# Minibinder substitutions against a GreA/GreB domain protein

The target was the transcription elongation factor GreA/GreB C-terminal domain-containing protein from Mycobacteriaceae.

Target sequence: MPSTNGIDARDQLILDGQAVPGAWVTVSFNGDPDDTDVFQLVLPAEAKALGDTCSVECPLGKALVATHIGETRRYMTESGRSMAITVLAVDSVNPNATAGR

Starting minibinder: RNYLDRIRFDLERALYSLEEEDKEIVEKIMEKVDRLEVLSFREAKRLYQRVIEELKREGETLLSELLERIEVKYFGPPN

Folding the sequences together gives this model.
């Protein structure tokens, strides 16, 4: 993946607010701004049981890939519940990794 | 209320990175989590902690750590 201006294509998509593999995505659940989570979208081989990752092949990850900040998607959980997920932020680094913010 | 959906959400994400034996255990744990819905927050926390202790007794170190991390997020630190 060549980078011609010091920012690769993935990083540019993240700067444009698009949820792509490698991005840290902040979401809210079912329209509740206080019910949020942050995780990294990853390829399946990168998913970790003890990490804050979401595989692009899981139902949530499939629903989030290629969305933009402000978009809402619905997905079906394994229990059969329909959930609405709204993308609040897309970052290239873990927004929770910086203490004191 | 919503905290149980969040626990299930985190457990489901973990399934995509687990070996088959561990997946089966987590699926049974998710069934137990469903049963917590009729309990108060404090009762649900107590039973969730019991599941963690059972995993530790069985030597399931990865899964007990997974559930402990989830516990901190949604039930607060252990008593």
């Amino acid at each position: 993946m060549p980078s011609t201006n010091g920012i690769d294509a993935r990083d540019q998509l993240i700067l444009d607010g698009q949820a792509v593999p490698g991005a840290w995505v902040t979401v809210s659940f079912n329209g509740d701004p206080d019910d949020t989570d942050v995780f990294q979208l990853v390829l399946p081989a990168e998913a970790k049981a003890l990490g804050d990752t979401c595989s692009v092949e899981c139902p949530l990850g499939k629903a989030l890939v290629a969305t933009h900040i402000g978009e809402t998607r619905r997905y079906m959980t394994e229990s059969g519940r329909s959930m609405a997920i709204t993308v609040l932020a897309v970052d290239s680094v873990n927004p929770n990794a910086t203490a004191g913010r | 209320r919503n905290y149980l959906d969040r626990i299930r959400f985190d457990l489901e994400r973990a399934l995509y990175s687990l070996e088959e034996e561990d997946k089966e255990i987590v699926e049974k744990i998710m069934e137990k989590v469903d049963r917590l819905e009729v309990l108060s927050f404090r009762e649900a926390k107590r039973l969730y902690q019991r599941v963690i202790e059972e995993l530790k007794r069985e030597g399931e170190t990865l899964l007990s750590e997974l559930l402990e991390r989830i516990e901190v997020k949604y039930f607060g630190p252990p008593n």

Every structure and outcome here was predicted by computer, and none was measured in an experiment.

## Along the binder's first helix

The first trial, p.Asp5Tyr, left computed binding about the same. Asp5 had only grazed the target's Arg81, whereas tyrosine hydrogen-bonded to target Asp35 and lay against Met83. These new contacts brought no clear benefit, and the starting design remained the current lead.

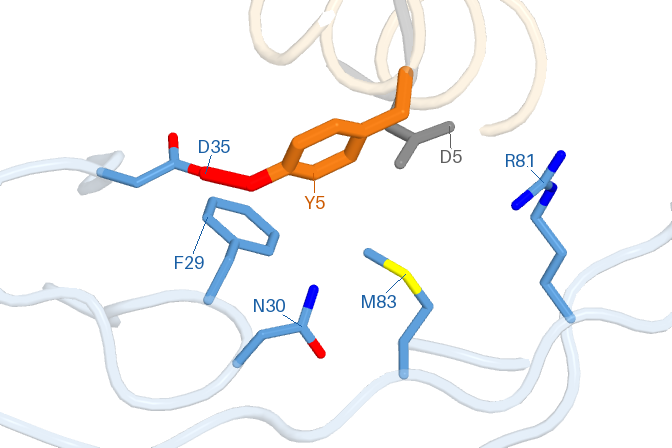
Close-up of p.Asp5Tyr, with the old side chain in gray, the new one in orange and target residues, including Asp35, Arg81 and Met83, in blue. Throughout, dashed lines are the polar contacts of just the one model drawn; only those that persist from model to model count as bonds in the text.

With p.Asn2Tyr, near the start of the helix, computed binding again held level. Neither side chain kept a lasting contact with the target, so the ring presumably had little to contribute. Asn2 was retained.

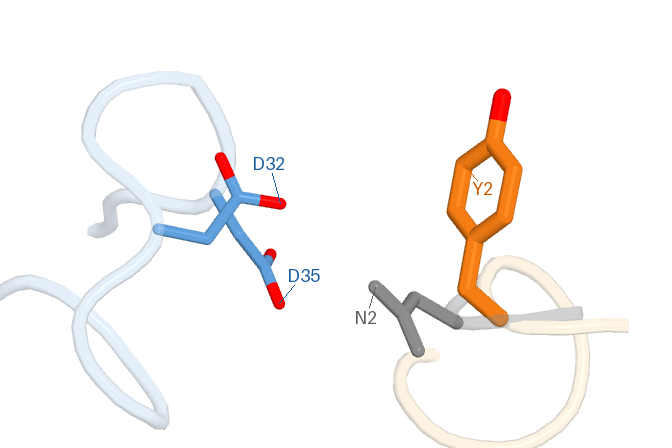
The p.Asn2Tyr substitution with target Asp32 and Asp35.

After p.Arg13Gln, computed binding went down sharply, and the substitution was dropped. Arg13 had hydrogen-bonded to the backbone of Thr53 and rested against Cys54, both in a target strand. The glutamine variant could not be placed reliably, perhaps because a shorter, neutral side chain could not reproduce that attachment.

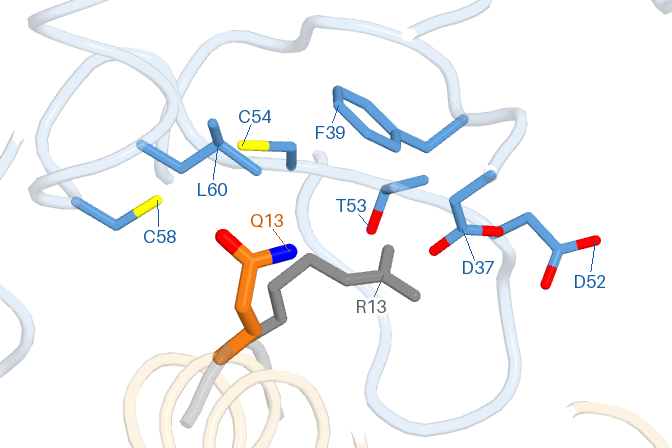
Target Asp37, Thr53 and Cys54 around p.Arg13Gln.

The p.Leu15Ile trial made little difference to computed binding and was not carried forward. Neither isomer engaged the target consistently. Binder Arg6 lost its hydrogen bond to the backbone of target Thr36 and its packing against Asp37, which suggested that those particular contacts were dispensable.

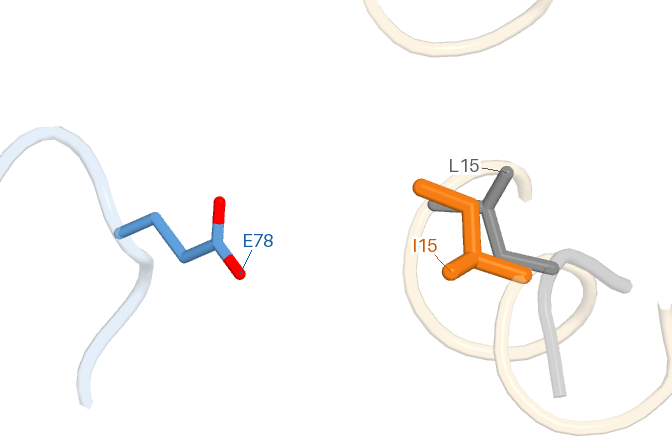
The p.Leu15Ile substitution with target Glu78.

## The fourth helix and the flanks of the first

In the fourth helix, p.Leu66Val left computed binding essentially unchanged. Leucine had only brushed the target loop residues Ala49 and Leu50, while valine settled against both, and binder Arg13 gained a salt bridge to target Asp37. A smaller branched hydrophobe seemed acceptable here, but the current lead kept its leucine.

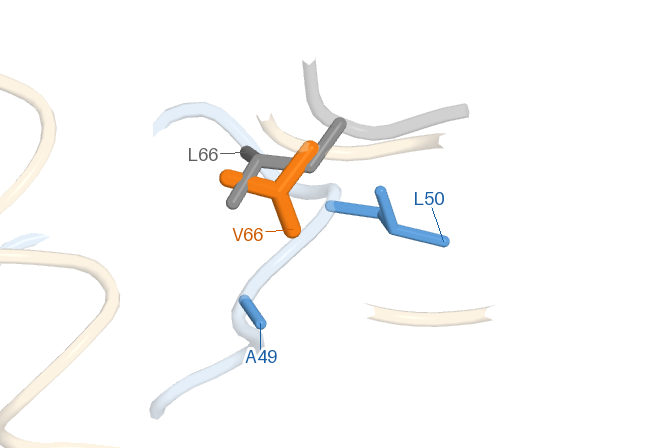
Target Ala49 and Leu50 beside p.Leu66Val.

Reversing a charge in the first helix with p.Arg8Glu hardly moved computed binding. Arg8 had no stable partner on the target, and glutamate formed a salt bridge with target Arg81. Meanwhile, binder Arg6 lost its hydrogen bond to target Thr36 and its packing against Asp37, and binder Glu12 came away from target Glu78. Gains and losses may have cancelled, and the substitution was set aside.

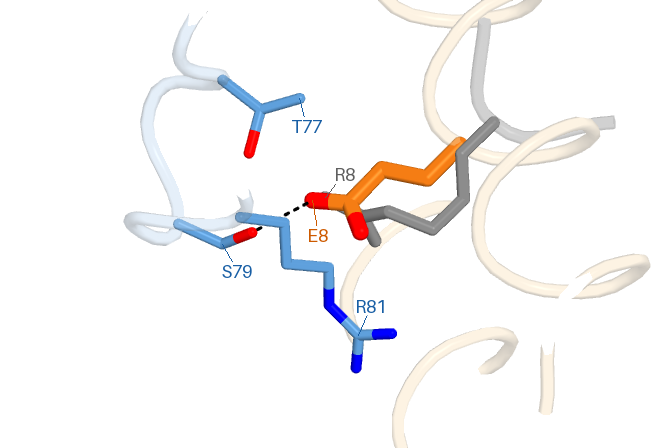
The p.Arg8Glu substitution with target Thr77, Ser79 and Arg81.

With p.Tyr74Lys, in the fourth helix, computed binding went down. Tyr74 had made only glancing contact with target Asp37, and the lysine variant gave no dependable bound structure, so the contacts did not explain the decline. Tyrosine, which may have supported the binder's own fold, stayed.

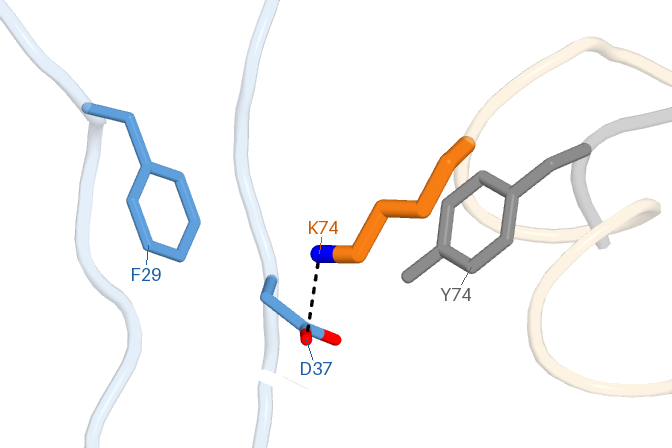
Target Phe29 and Asp37 shown with p.Tyr74Lys.

Back in the first helix, p.Tyr16Leu sent computed binding far down and was discarded. The tyrosine had lain against target Cys58 and Pro59, and with leucine the binder's position became uncertain. Aromatic rings often stack well on proline, and leucine probably could not replace that flat surface.

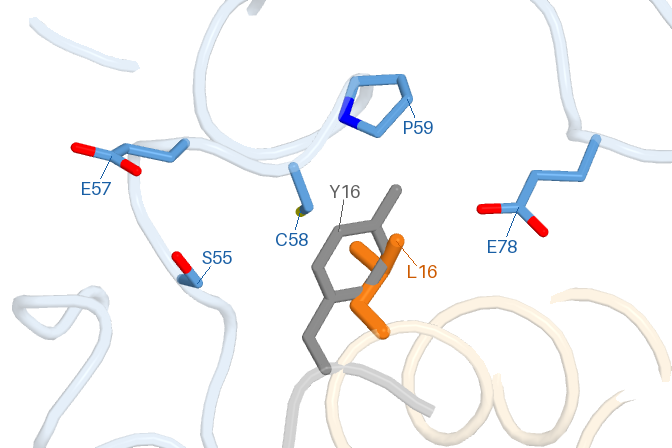
The p.Tyr16Leu substitution with target Cys58, Pro59 and Glu78.

When p.Leu66Ala was tried in the fourth helix, computed binding went down steeply, so Leu66 stayed. No trustworthy complex emerged, although leucine had touched target Ala49 and Leu50 only lightly. Since valine had been tolerated, the position appeared to need some hydrophobic bulk, possibly to hold the binder's helices together beside this loop.

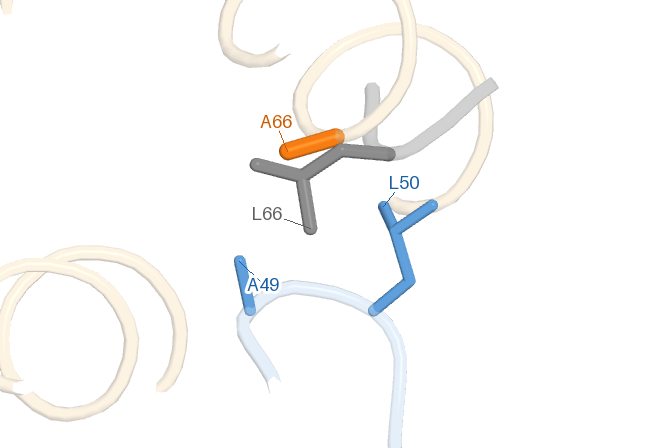
Target Ala49 and Leu50 beside p.Leu66Ala.

With p.Arg8Leu, in the first helix, computed binding went up, and this variant became the current lead. Unlike the arginine, leucine packed against target Arg81, and binder Asp5 now did so too, although binder Arg6 lost its packing against target Asp37. Glutamate had also removed the positive charge without helping, so the benefit plausibly came from nonpolar contact with the hydrocarbon stem of Arg81.

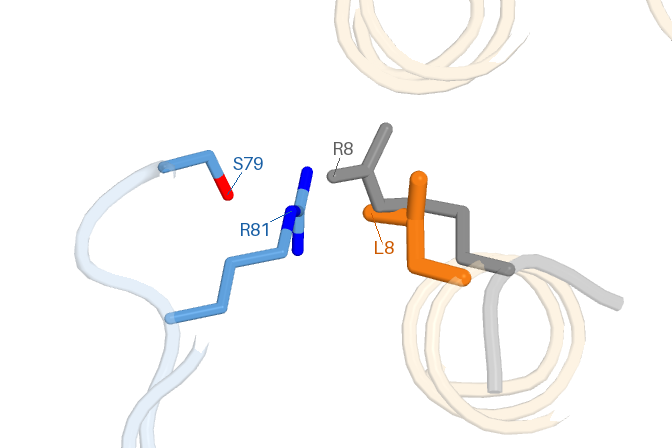
The p.Arg8Leu substitution with target Ser79 and Arg81.

## The contact face of the first helix

Made on the Leu8 design, p.Glu12Trp brought computed binding down and was not kept. Glu12 had sat near the similarly charged target Glu78, whereas tryptophan reached target Pro59, Leu60 and Tyr75. That exchange looked attractive, but binder Tyr16 lost contact with target Glu57, so the large ring may have disturbed its neighbor.

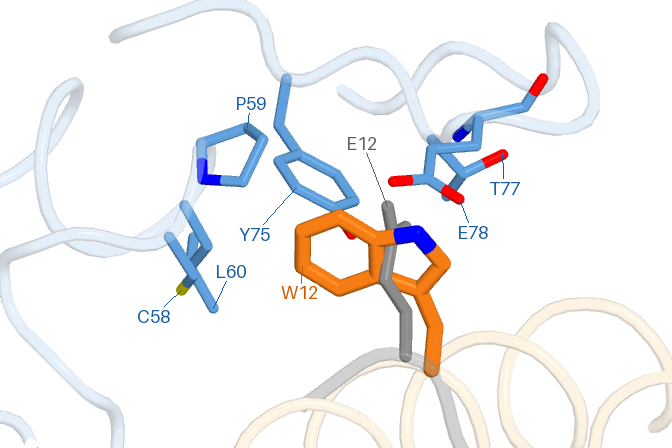
Target Pro59, Leu60, Tyr75 and Glu78 around p.Glu12Trp.

The p.Arg6Trp trial drove computed binding down heavily. Arg6 had formed salt bridges with target Asp35 and Asp37 while leaning on Phe29, and the tryptophan variant had no reliable placement. An uncharged ring could not pair with the two carboxylates in the same way, a likely reason for the loss. The current lead kept Arg6.

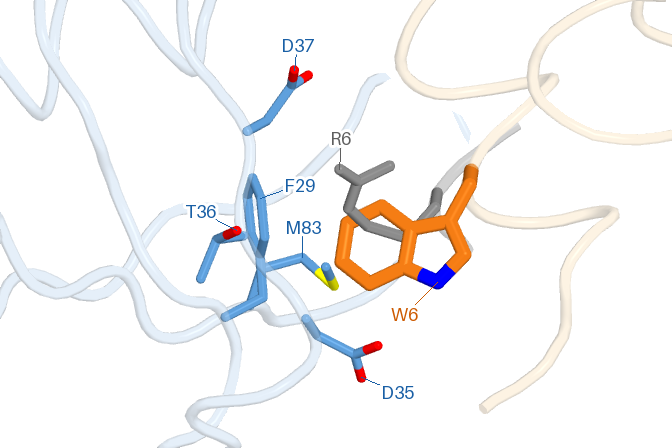
The p.Arg6Trp substitution with target Phe29, Asp35 and Asp37.

After p.Ser17Ala, at the end of the helix, computed binding went up, and Ala17 joined Leu8 in the current lead. Both serine and alanine nestled against the target loop of Ala47, Lys48 and Ala49. Elsewhere, binder Arg13 gained contact with target Leu60, while binder Phe9 lost contact with target Met83. Alanine favors helices and has no hydroxyl to strip of water, and either property might have helped.

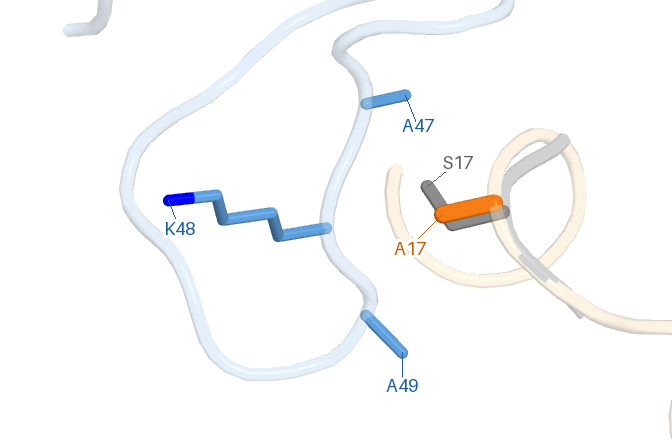
Target Ala47, Lys48 and Ala49 around p.Ser17Ala.

Lengthening that side chain with p.Ala17Met took computed binding down, so alanine remained. Methionine met the same loop residues, but contacts shifted along the helix. Binder Phe9 gained target Tyr75, Met83 and Ile85, while binder Glu12 lost target Pro59 and binder Tyr16 lost target Glu57 and Glu78. The extra bulk may have tilted the helix.

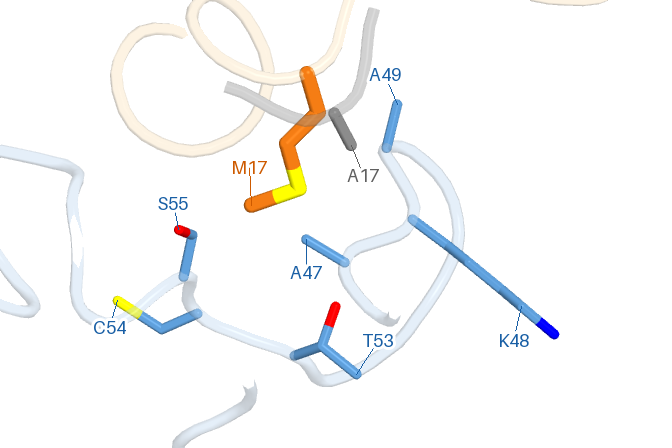
The p.Ala17Met substitution with target Ala47 to Ala49 and Thr53 to Ser55.

With p.Phe9Val, computed binding went up by a large margin, and Val9 entered the current lead. Phenylalanine had touched target Phe29, Phe39 and Leu60. Valine touched Phe29 and Met83, and binder Asp5 also reached Met83. The smaller side chain may have let the helix seat more comfortably, since a hydrophobic patch rewards fit as well as size.

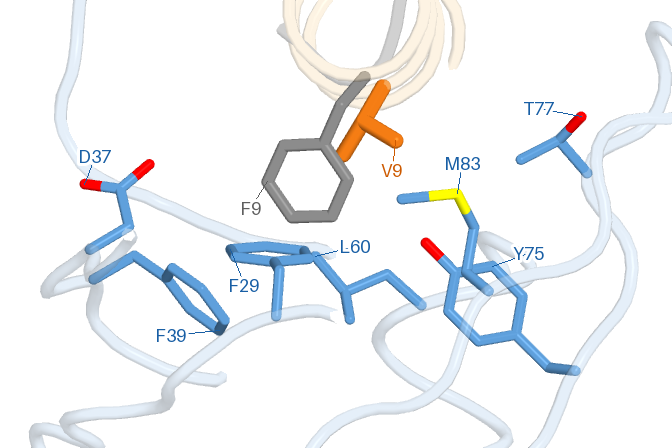
Target Phe29, Phe39, Leu60 and Met83 around p.Phe9Val.

On this new background, p.Arg13Trp sent computed binding sharply down and was rejected. Tryptophan preserved arginine's packing against target Phe39, Cys54 and Leu60, but lacked its salt bridge to Asp37 and its hydrogen bond to the Thr53 backbone. Binder Val9 also lost contact with target Met83. Packing alone appeared insufficient at position 13.

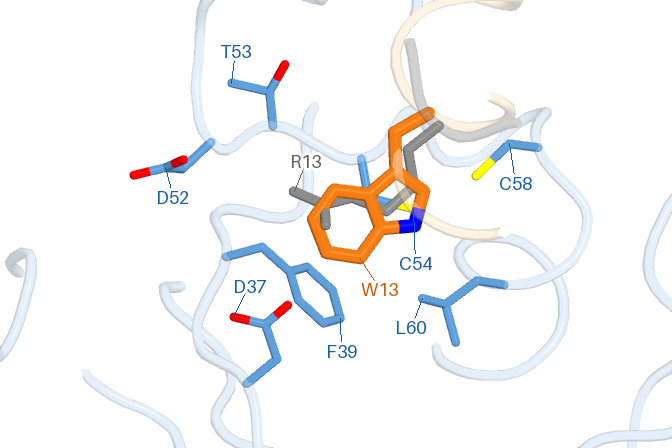
The p.Arg13Trp substitution with target Asp37, Phe39, Thr53, Cys54 and Leu60.

The charge reversal p.Arg13Glu also took computed binding far down, and Arg13 stayed. The complex could no longer be modelled with confidence. Glutamate would be expected to repel target Asp37 and could not donate arginine's hydrogen bond to Thr53. Together with glutamine and tryptophan, it pointed to a need for reach, positive charge and hydrogen-bond donors in one side chain.

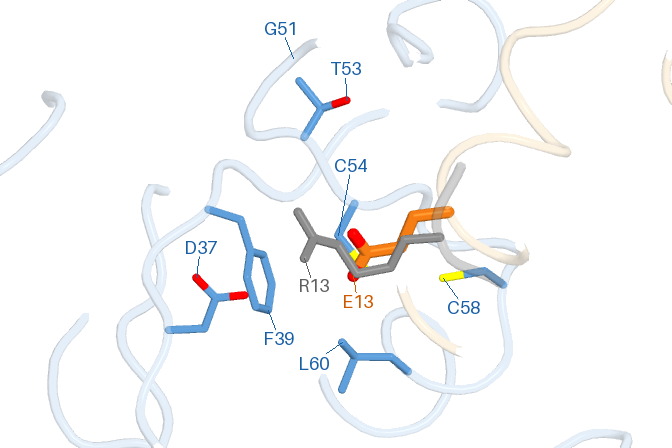
Target Asp37, Phe39, Thr53 and Cys54 around p.Arg13Glu.

## The binder's second helix

The p.Glu37Gln trial left computed binding about where it had been. The binder's Glu37 had formed a salt bridge with target Arg81, which glutamine replaced with a hydrogen bond, while binder Asp5 lost contact with target Met83. A neutral polar partner apparently served about as well, and the current lead was unchanged.

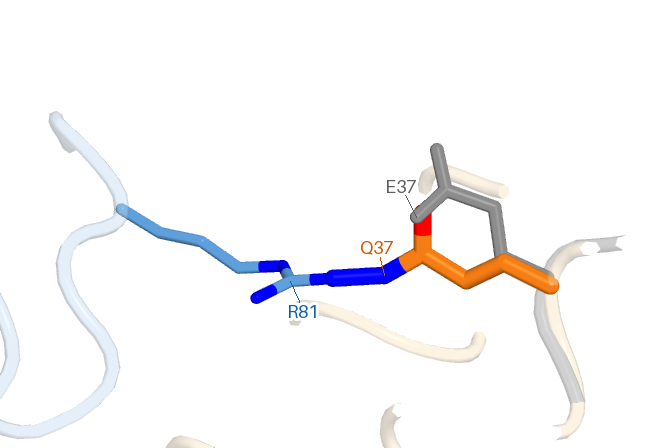
The p.Glu37Gln substitution with target Arg81.

## The whole interface

The best design overall carried p.Arg8Leu, p.Phe9Val and p.Ser17Ala. Its computed binding was far above that of the start, and its interface was predicted with confidence.

Final sequence: RNYLDRILVDLERALYALEEEDKEIVEKIMEKVDRLEVLSFREAKRLYQRVIEELKREGETLLSELLERIEVKYFGPPN

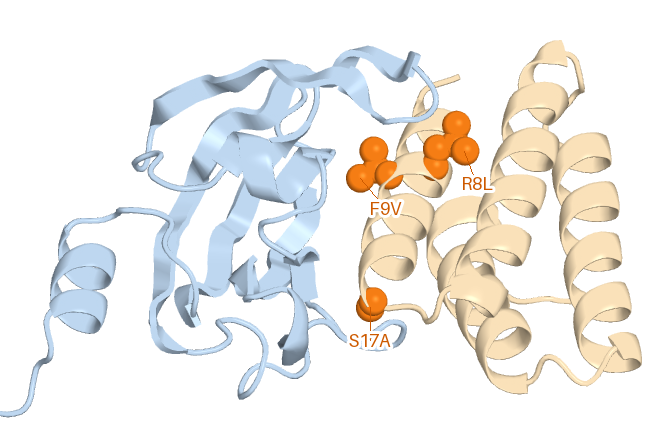
The final complex, with the target in pale blue, the binder in pale orange and the side chains that differ from the start as orange spheres.

The predictions favored a binder whose first helix carried most of the interface. They called for arginine at position 6, facing target Asp35 and Asp37, and at position 13, reaching target Asp37 and the Thr53 backbone, along with an aromatic Tyr16 against target Cys58 and Pro59. Around these anchors they preferred modest nonpolar side chains: Leu8 against target Arg81, Val9 against target Phe29 and Met83, and Ala17 against the target's Ala47 to Ala49 loop. In the fourth helix, they favored leucine or valine at position 66, beside target Leu50, and tyrosine over lysine at 74.

By the same predictions, the changes to avoid were replacing either anchoring arginine, removing the ring at 16, trimming position 66 to alanine, and placing bulky side chains at 9, 12 or 17, even where they offered additional contacts.